A nanobody against an IS110-like transposase domain

The target is the transposase IS110-like N-terminal domain-containing protein from Actinomycetes.

Target sequence: MFYVGIDVHRKRSQVAVIDQDGQVLANRNVPNGVEPILKVIGGLPPGTPAASGAAYGTSWLVELLEDYGFAPHLVHPSRCKVIASARLKNDKAGAAILGQLLRADLLPEA

Starting nanobody, numbered sequentially along the chain: QVQLVESGGGLVRPGGSLRLSCAASGSIPRLILMGWYRQAPGKQRELVARITKRGGTFYADSVKGRFTISRDNAKNAVYLQMNSLKPEDTAVYYCNAVQSSRSYVEYWGQGTQVTVSS

Predicted starting complex, target first:
Amino acid sequence: MFYVGIDVHRKRSQVAVIDQDGQVLANRNVPNGVEPILKVIGGLPPGTPAASGAAYGTSWLVELLEDYGFAPHLVHPSRCKVIASARLKNDKAGAAILGQLLRADLLPEA
Amino acid sequence: QVQLVESGGGLVRPGGSLRLSCAASGSIPRLILMGWYRQAPGKQRELVARITKRGGTFYADSVKGRFTISRDNAKNAVYLQMNSLKPEDTAVYYCNAVQSSRSYVEYWGQGTQVTVSS
């Protein structure tokens, strides 16, 4: 069982892959876009849950996730201090916290 | 409900090419993801390639640059062009499709044999 956290920034995305035990299997910074994201997560099973911020300009990511058979979970980072603080700290922390909260069933979804 | 039927397998020499086809029939739901898996004798089934209805692709490292997946959404069909074939590509190749809905249902074909040998 895997969990994905994706933190989308202006030109790039941070993508974390986390296993059922909470181990971070990957945490990659990639260009925004379908193909760069799929290079990281495209081998994961259909139905894999993926958490992302519900931010303006990220509809392409939701479409990608749904089209590839991921289960998208959207959150407003401004409504969760843990997420907001991790994103301010660094990109890897922002992507990882999304995945870890999703794994723990603690993600405050929009 | 939906049935996946593969074709195009066979015997080929190393360096040769094959094109696999898979078509969905029956009561076809909306298929969001189609792909190919393979299983060699004594090995676990492994993902070869996937393609979304909008053309996003994924390839296993072992086939990148040699195999090309493509899809015809109007025909609910998926294709695998296999070039520069190696003996290690010998396997039964299975078509796979994933239904679009609130539940993720996978469908599998019966498989087509690909043999690469001198």

All structures and effects described here come from prediction, and no binding has been measured.

Round 1 changes the nanobody's Pro29 to Glu in CDR1 and Gly56 to Asp in CDR2. Pro29 has no lasting contact, while Gly56 grazes the target's Val34, Glu35 and Leu38. The pair outperforms the starting design in silico and becomes the parent. Asp56 rests against Val34, despite the like charge of the target's Asp67 nearby, and Glu29 makes no lasting contact either. Filling the space beside Val34 may help, but neither change is tested alone.

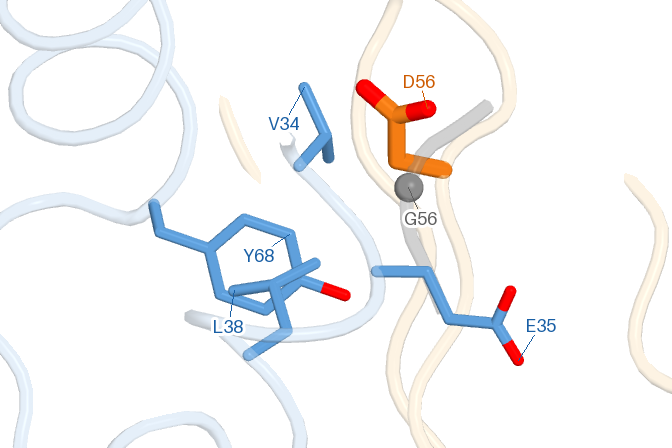
Gly56 to Asp near Val34, Glu35, Leu38 and Tyr68, with the old side chain in gray, the new one in orange and target residues in blue. In every panel, a dashed line is a polar contact in that particular model; the text goes by what most predictions agree on, which may be fewer bonds.

Round 2 takes Ile32 to Asn in CDR1 and Thr52 to Lys in CDR2. Ile32 brushes the target's Glu66, Asp67 and Gly69, and Thr52 lies against its Asp67 and Tyr68. The variant ranks far worse and is dropped. It has no reliable placement on the target. Lysine may be too long for the space beside Tyr68, though losing the hydrophobic Ile32 could also matter.

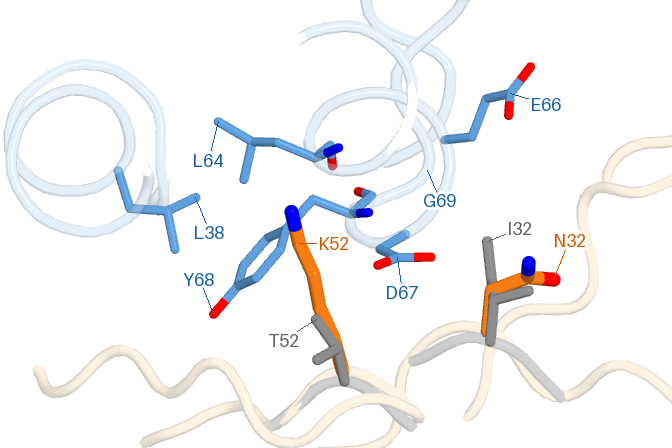
Thr52 to Lys and Ile32 to Asn, overlaid on the parent's pose near target Glu66, Asp67, Tyr68 and Gly69.

In round 3, Arg50 to Met alters a CDR2 residue that hydrogen-bonds to the backbone of target Gly42 and Leu44 and leans on Tyr68. The modelled interface deteriorates sharply, and the parent stays. No binding mode is predicted with confidence. Methionine keeps much of arginine's reach but cannot donate side-chain hydrogen bonds, so those bonds to the target loop probably anchor the nanobody.

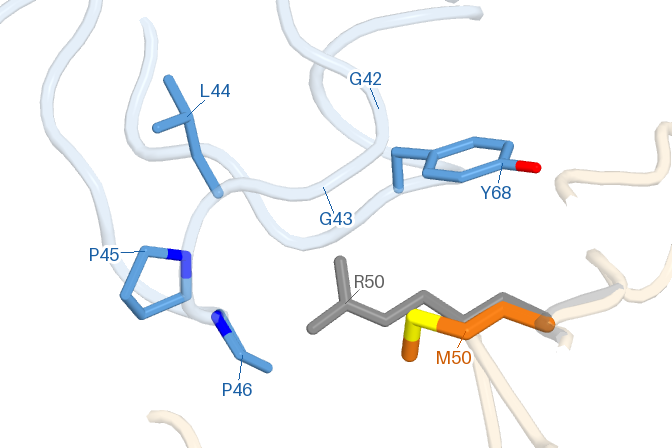
Arg50 to Met, overlaid on the parent's pose near target Gly42, Leu44 and Tyr68.

Round 4 combines Asp56 to Glu with Phe58 to Met, both in CDR2. Asp56 touches the target's Val34, while Phe58 covers its Gly42, Gly43 and Tyr68 and makes a backbone hydrogen bond to Tyr68. The pair underperforms badly in silico and is discarded. Its position on the target is uncertain. A flat ring likely suits the exposed glycine backbone better than flexible methionine, but the longer acid may share the blame.

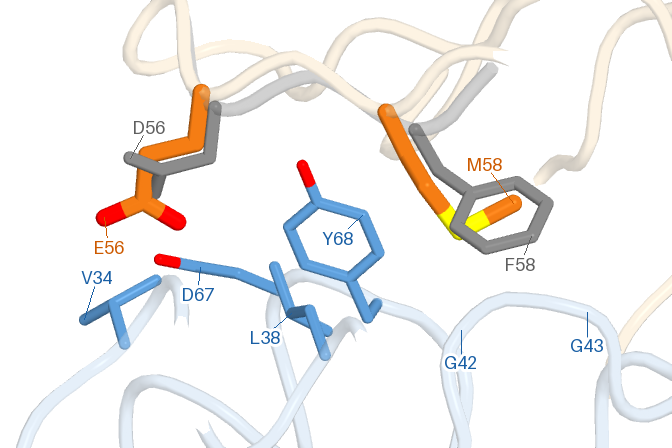
Phe58 to Met and Asp56 to Glu, with target Val34, Gly42, Gly43 and Tyr68.

Round 5 makes two CDR3 changes, Tyr104 to Val and Val105 to Ile. Tyr104 lies along the target's Gly47, Gly69 and Phe70 and hydrogen-bonds to the Phe70 backbone; Val105 has no stable contact. The modelled interface improves, and both changes carry forward. Val104 sits against target Pro46 and Gly69, the nanobody's Arg50 also reaches Pro46, and Ile105 makes no stable contact. A compact hydrophobic residue may let the nanobody settle closer to the proline, although the two changes are not separated.

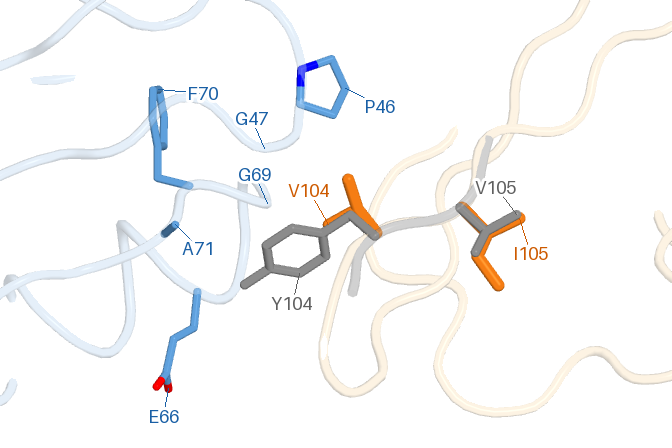
Tyr104 to Val and Val105 to Ile, with target Pro46, Gly47, Gly69 and Phe70.

Round 6 pairs Glu29 to Ser with Asp56 to Ile. Glu29 has no regular partner, whereas Asp56 meets target Val34 and forms a backbone hydrogen bond to Tyr68. The ranking hardly moves, so the parent is kept. Ser29 has no partner either. Ile56 touches Val34 and Leu38, but the nanobody's Arg54 loses its salt bridge to Glu63 and its Val104 leaves Gly69. Gains and losses may cancel.

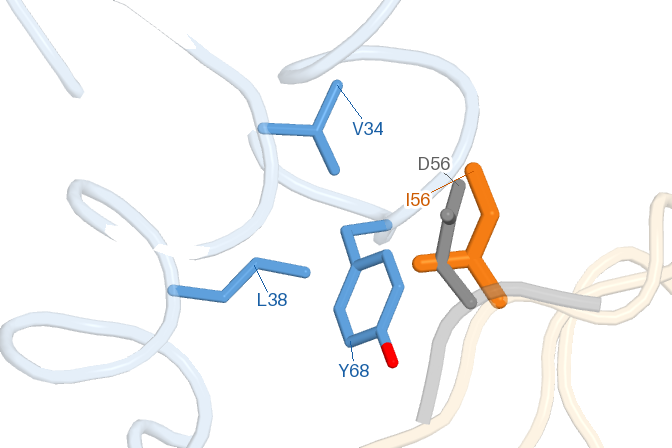
Asp56 to Ile beside target Val34, Leu38 and Tyr68.

Round 7 tries Arg54 to Tyr in CDR2, where the arginine forms salt bridges with Glu63 and Asp67 on a target helix. This design is predicted to bind far more weakly and is set aside. The prediction finds no dependable docking. Neutral tyrosine cannot form salt bridges, which suggests that this acidic patch needs a positive partner.

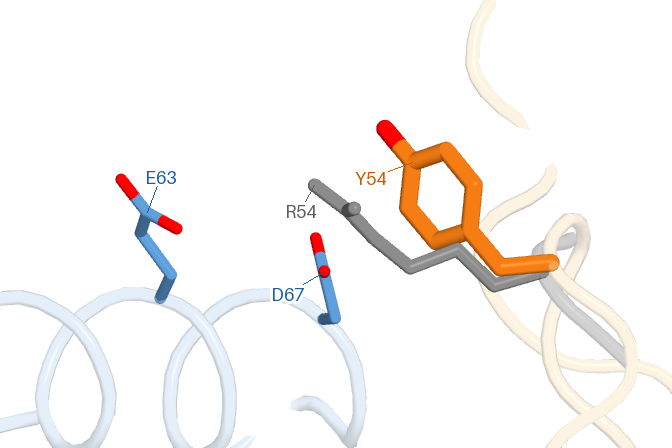
Arg54 to Tyr beside target Glu63 and Asp67.

Round 8 changes Phe58 to Val and Val104 to Ile. In the parent, Phe58 covers target Gly42 and Gly43, and Val104 meets Pro46 and Gly69. The variant ranks worse and is not kept. Val58 touches Gly42 and Tyr68 but misses Gly43, while Ile104 retains valine's partners. The nanobody's Asp56 gains contact with Tyr68, and its Arg50 loses Pro46. Poorer coverage of the glycines is a plausible cause, though Ile104 may contribute.

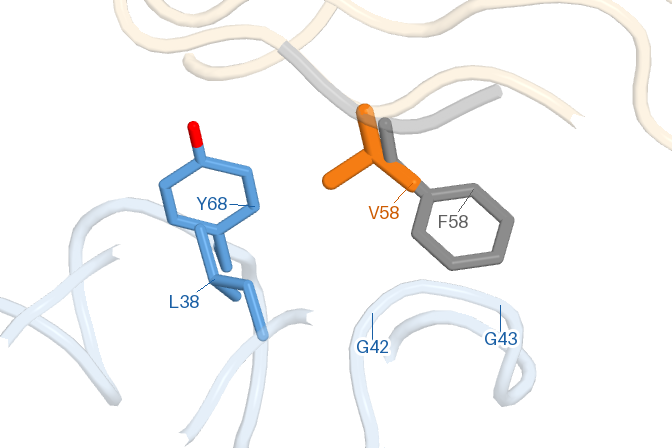
Phe58 to Val, with target Leu38, Gly42, Gly43 and Tyr68.

Round 9 is Thr52 to Ser, at a residue lying against the target's Tyr68. It outperforms the parent by a wide margin in silico and takes its place. Ser52 still touches Tyr68, and the nanobody's Phe58 now rests on that residue too, while Arg50 gives up contact with Pro46. Serine is threonine without the methyl group, so the extra room probably lets CDR2 fit more snugly around the tyrosine.

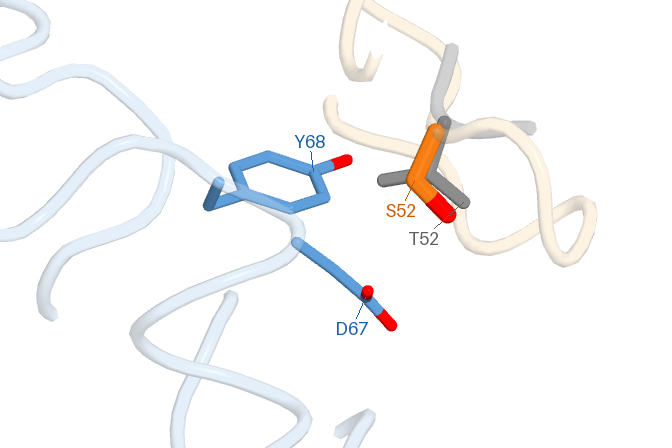
Thr52 to Ser beside target Asp67 and Tyr68.

Round 10 brings Leu33 to Tyr in CDR1 together with Asp56 to Glu. Leu33 contacts target Tyr68; Asp56 touches Val34, lies near Asp67 and has a backbone hydrogen bond to Tyr68. The pair ranks much worse, leaving the parent in place. Both new residues touch Tyr68, as does the nanobody's Ile32, and Glu56 keeps Val34 and the backbone bond. However, Phe58 loses its contact and hydrogen bond with Tyr68, and Arg54 no longer lies against Asp67. Either larger side chain could be crowding the site.

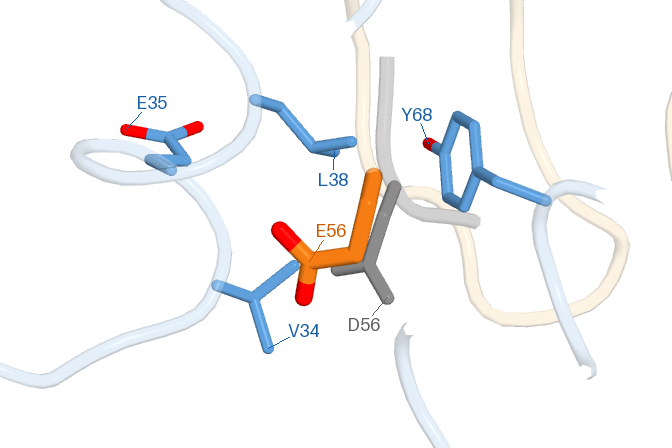
Asp56 to Glu, with target Val34, Glu35, Leu38 and Tyr68.

In round 11 the changes are Leu33 to Val and, in CDR2, Ile51 to Lys. Leu33 presses on target Tyr68, which Ile51 only skims. The modelled interface deteriorates greatly, and neither change is retained. Each new residue touches Tyr68 much as before, but the nanobody's Phe58 loses it. Position 51 usually faces a nanobody's core, where lysine could unsettle CDR2; the shorter Val33 may also fit less well.

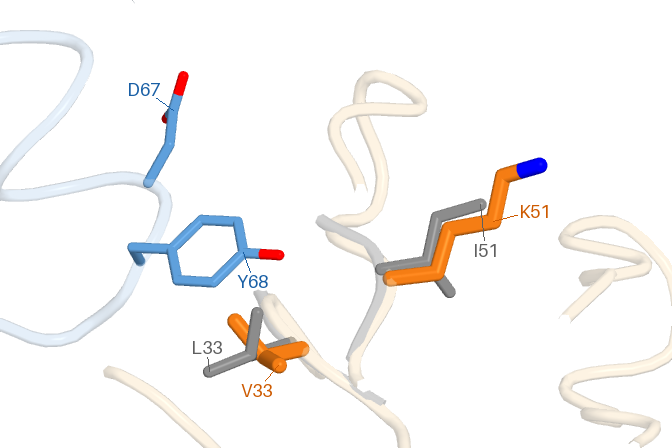
Leu33 to Val and Ile51 to Lys near target Asp67 and Tyr68.

Round 12 tests Asp56 to Ile alone, replacing the acid that touches target Val34, sits near Asp67 and has a backbone bond to Tyr68. The variant is predicted to bind much more weakly and is rejected. Ile56 touches Val34 and Tyr68 and keeps the bond, while the nanobody's Val104 shifts from Gly69 to Gly47. These contacts do not explain the drop. The same change was tolerated in round 6, alongside Ser29 and Thr52, so its effect seems to depend on context.

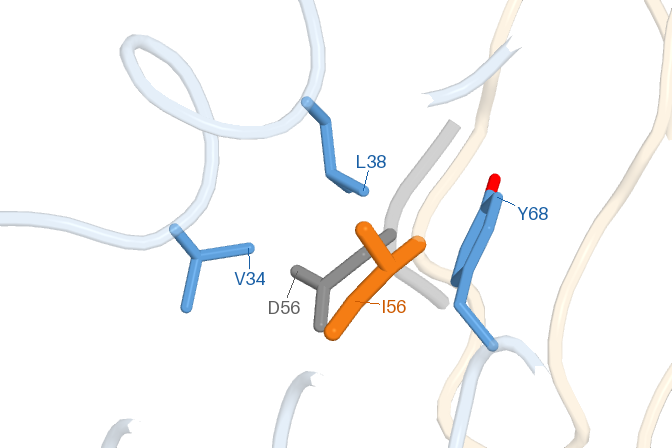
Asp56 to Ile, with target Val34, Leu38 and Tyr68.

Round 13 changes Glu106 to Leu, at a CDR3 residue that rests on the target's Pro46. It falls far below the parent in the ranking and goes no further. The complex cannot be modelled with confidence. Although leucine might seem a good partner for proline, this position may need a polar tip or a less bulky shape.

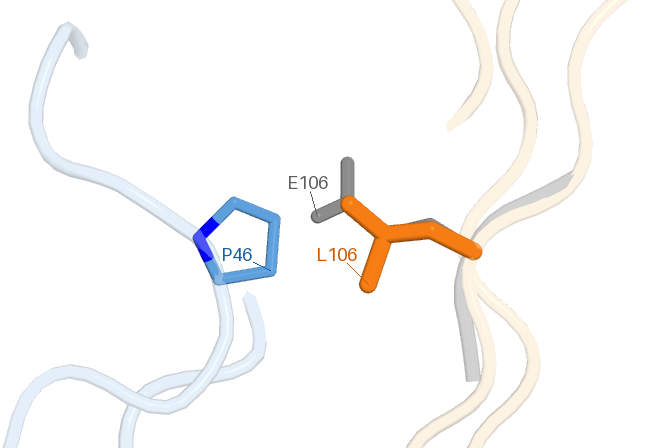
Glu106 to Leu, overlaid on the parent's pose beside target Pro46.

Round 14 is Ile28 to Val, at a CDR1 position without persistent target contact. The two designs perform about equally in silico, and the parent remains. Val28 also stays clear of the target, which probably explains why trimming the side chain matters little.

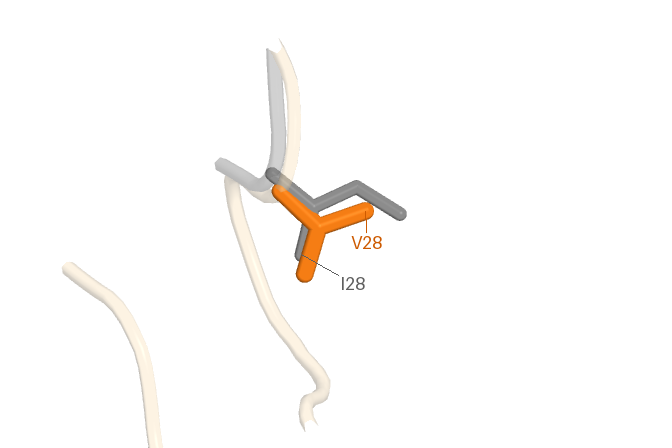
Ile28 to Val, with no target residue close enough to draw.

Round 15 takes Ser52 to His, where the serine nestles against target Tyr68. The variant underperforms severely in silico and is abandoned. No trustworthy arrangement of the complex emerges. The ring is probably too large, consistent with serine ranking above threonine and with the poor showing of the Lys52 variant.

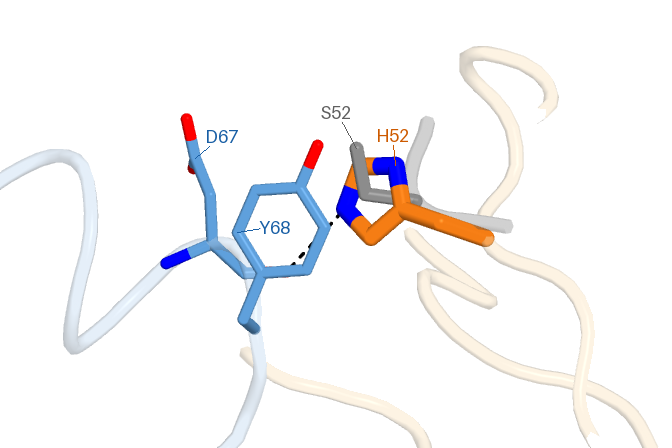
Ser52 to His beside target Asp67 and Tyr68.

Round 16 combines Leu31 to Ile in CDR1 with Glu106 to Gln. Leu31 has no sustained contact, and Glu106 touches target Pro46. Predicted binding is essentially unchanged, so the parent stands. Ile31 stays off the interface, and Gln106 keeps the Pro46 contact. Taken with round 13, this suggests that glutamate's shape and polarity matter more here than its charge.

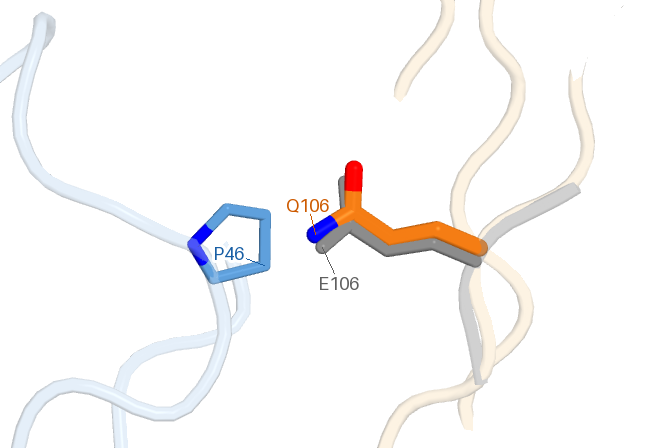
Glu106 to Gln beside target Pro46.

The best design is the one from round 9, carrying Pro29 to Glu, Thr52 to Ser, Gly56 to Asp, Tyr104 to Val and Val105 to Ile. It ranks far better than the start, and its interface is predicted with confidence.

Final sequence: QVQLVESGGGLVRPGGSLRLSCAASGSIERLILMGWYRQAPGKQRELVARISKRGDTFYADSVKGRFTISRDNAKNAVYLQMNSLKPEDTAVYYCNAVQSSRSVIEYWGQGTQVTVSS

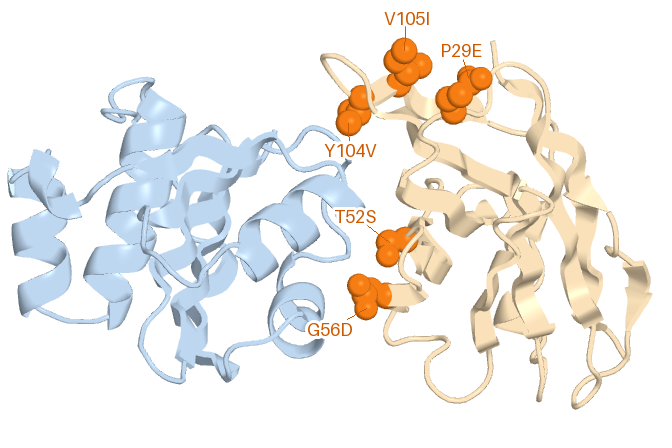
The whole final complex, with the target in pale blue, the nanobody in pale orange and side chains that differ from the start as orange spheres.

Against this target, the predictions favor an interface led by CDR2 and built around the target's Tyr68. The nanobody's Arg50 supplies hydrogen bonds to the backbone of target Gly42 and Leu44, and its Arg54 supplies positive charge for Glu63 and Asp67. Position 52 does best with a small serine. Leu33 against Tyr68 and the flat Phe58 over Gly42 and Gly43 look worth keeping, though both were only changed in pairs. Asp56 is the preferred residue beside target Val34, despite the nearby acid. Around the target's Pro46, the predictions favor a compact Val104 and a polar Glu or Gln at 106 in CDR3. They weigh against replacing either arginine, adding bulk at 52, putting leucine at 106 or isoleucine at 56 in the final design and, less certainly, using glutamate at 56 or lysine at 51.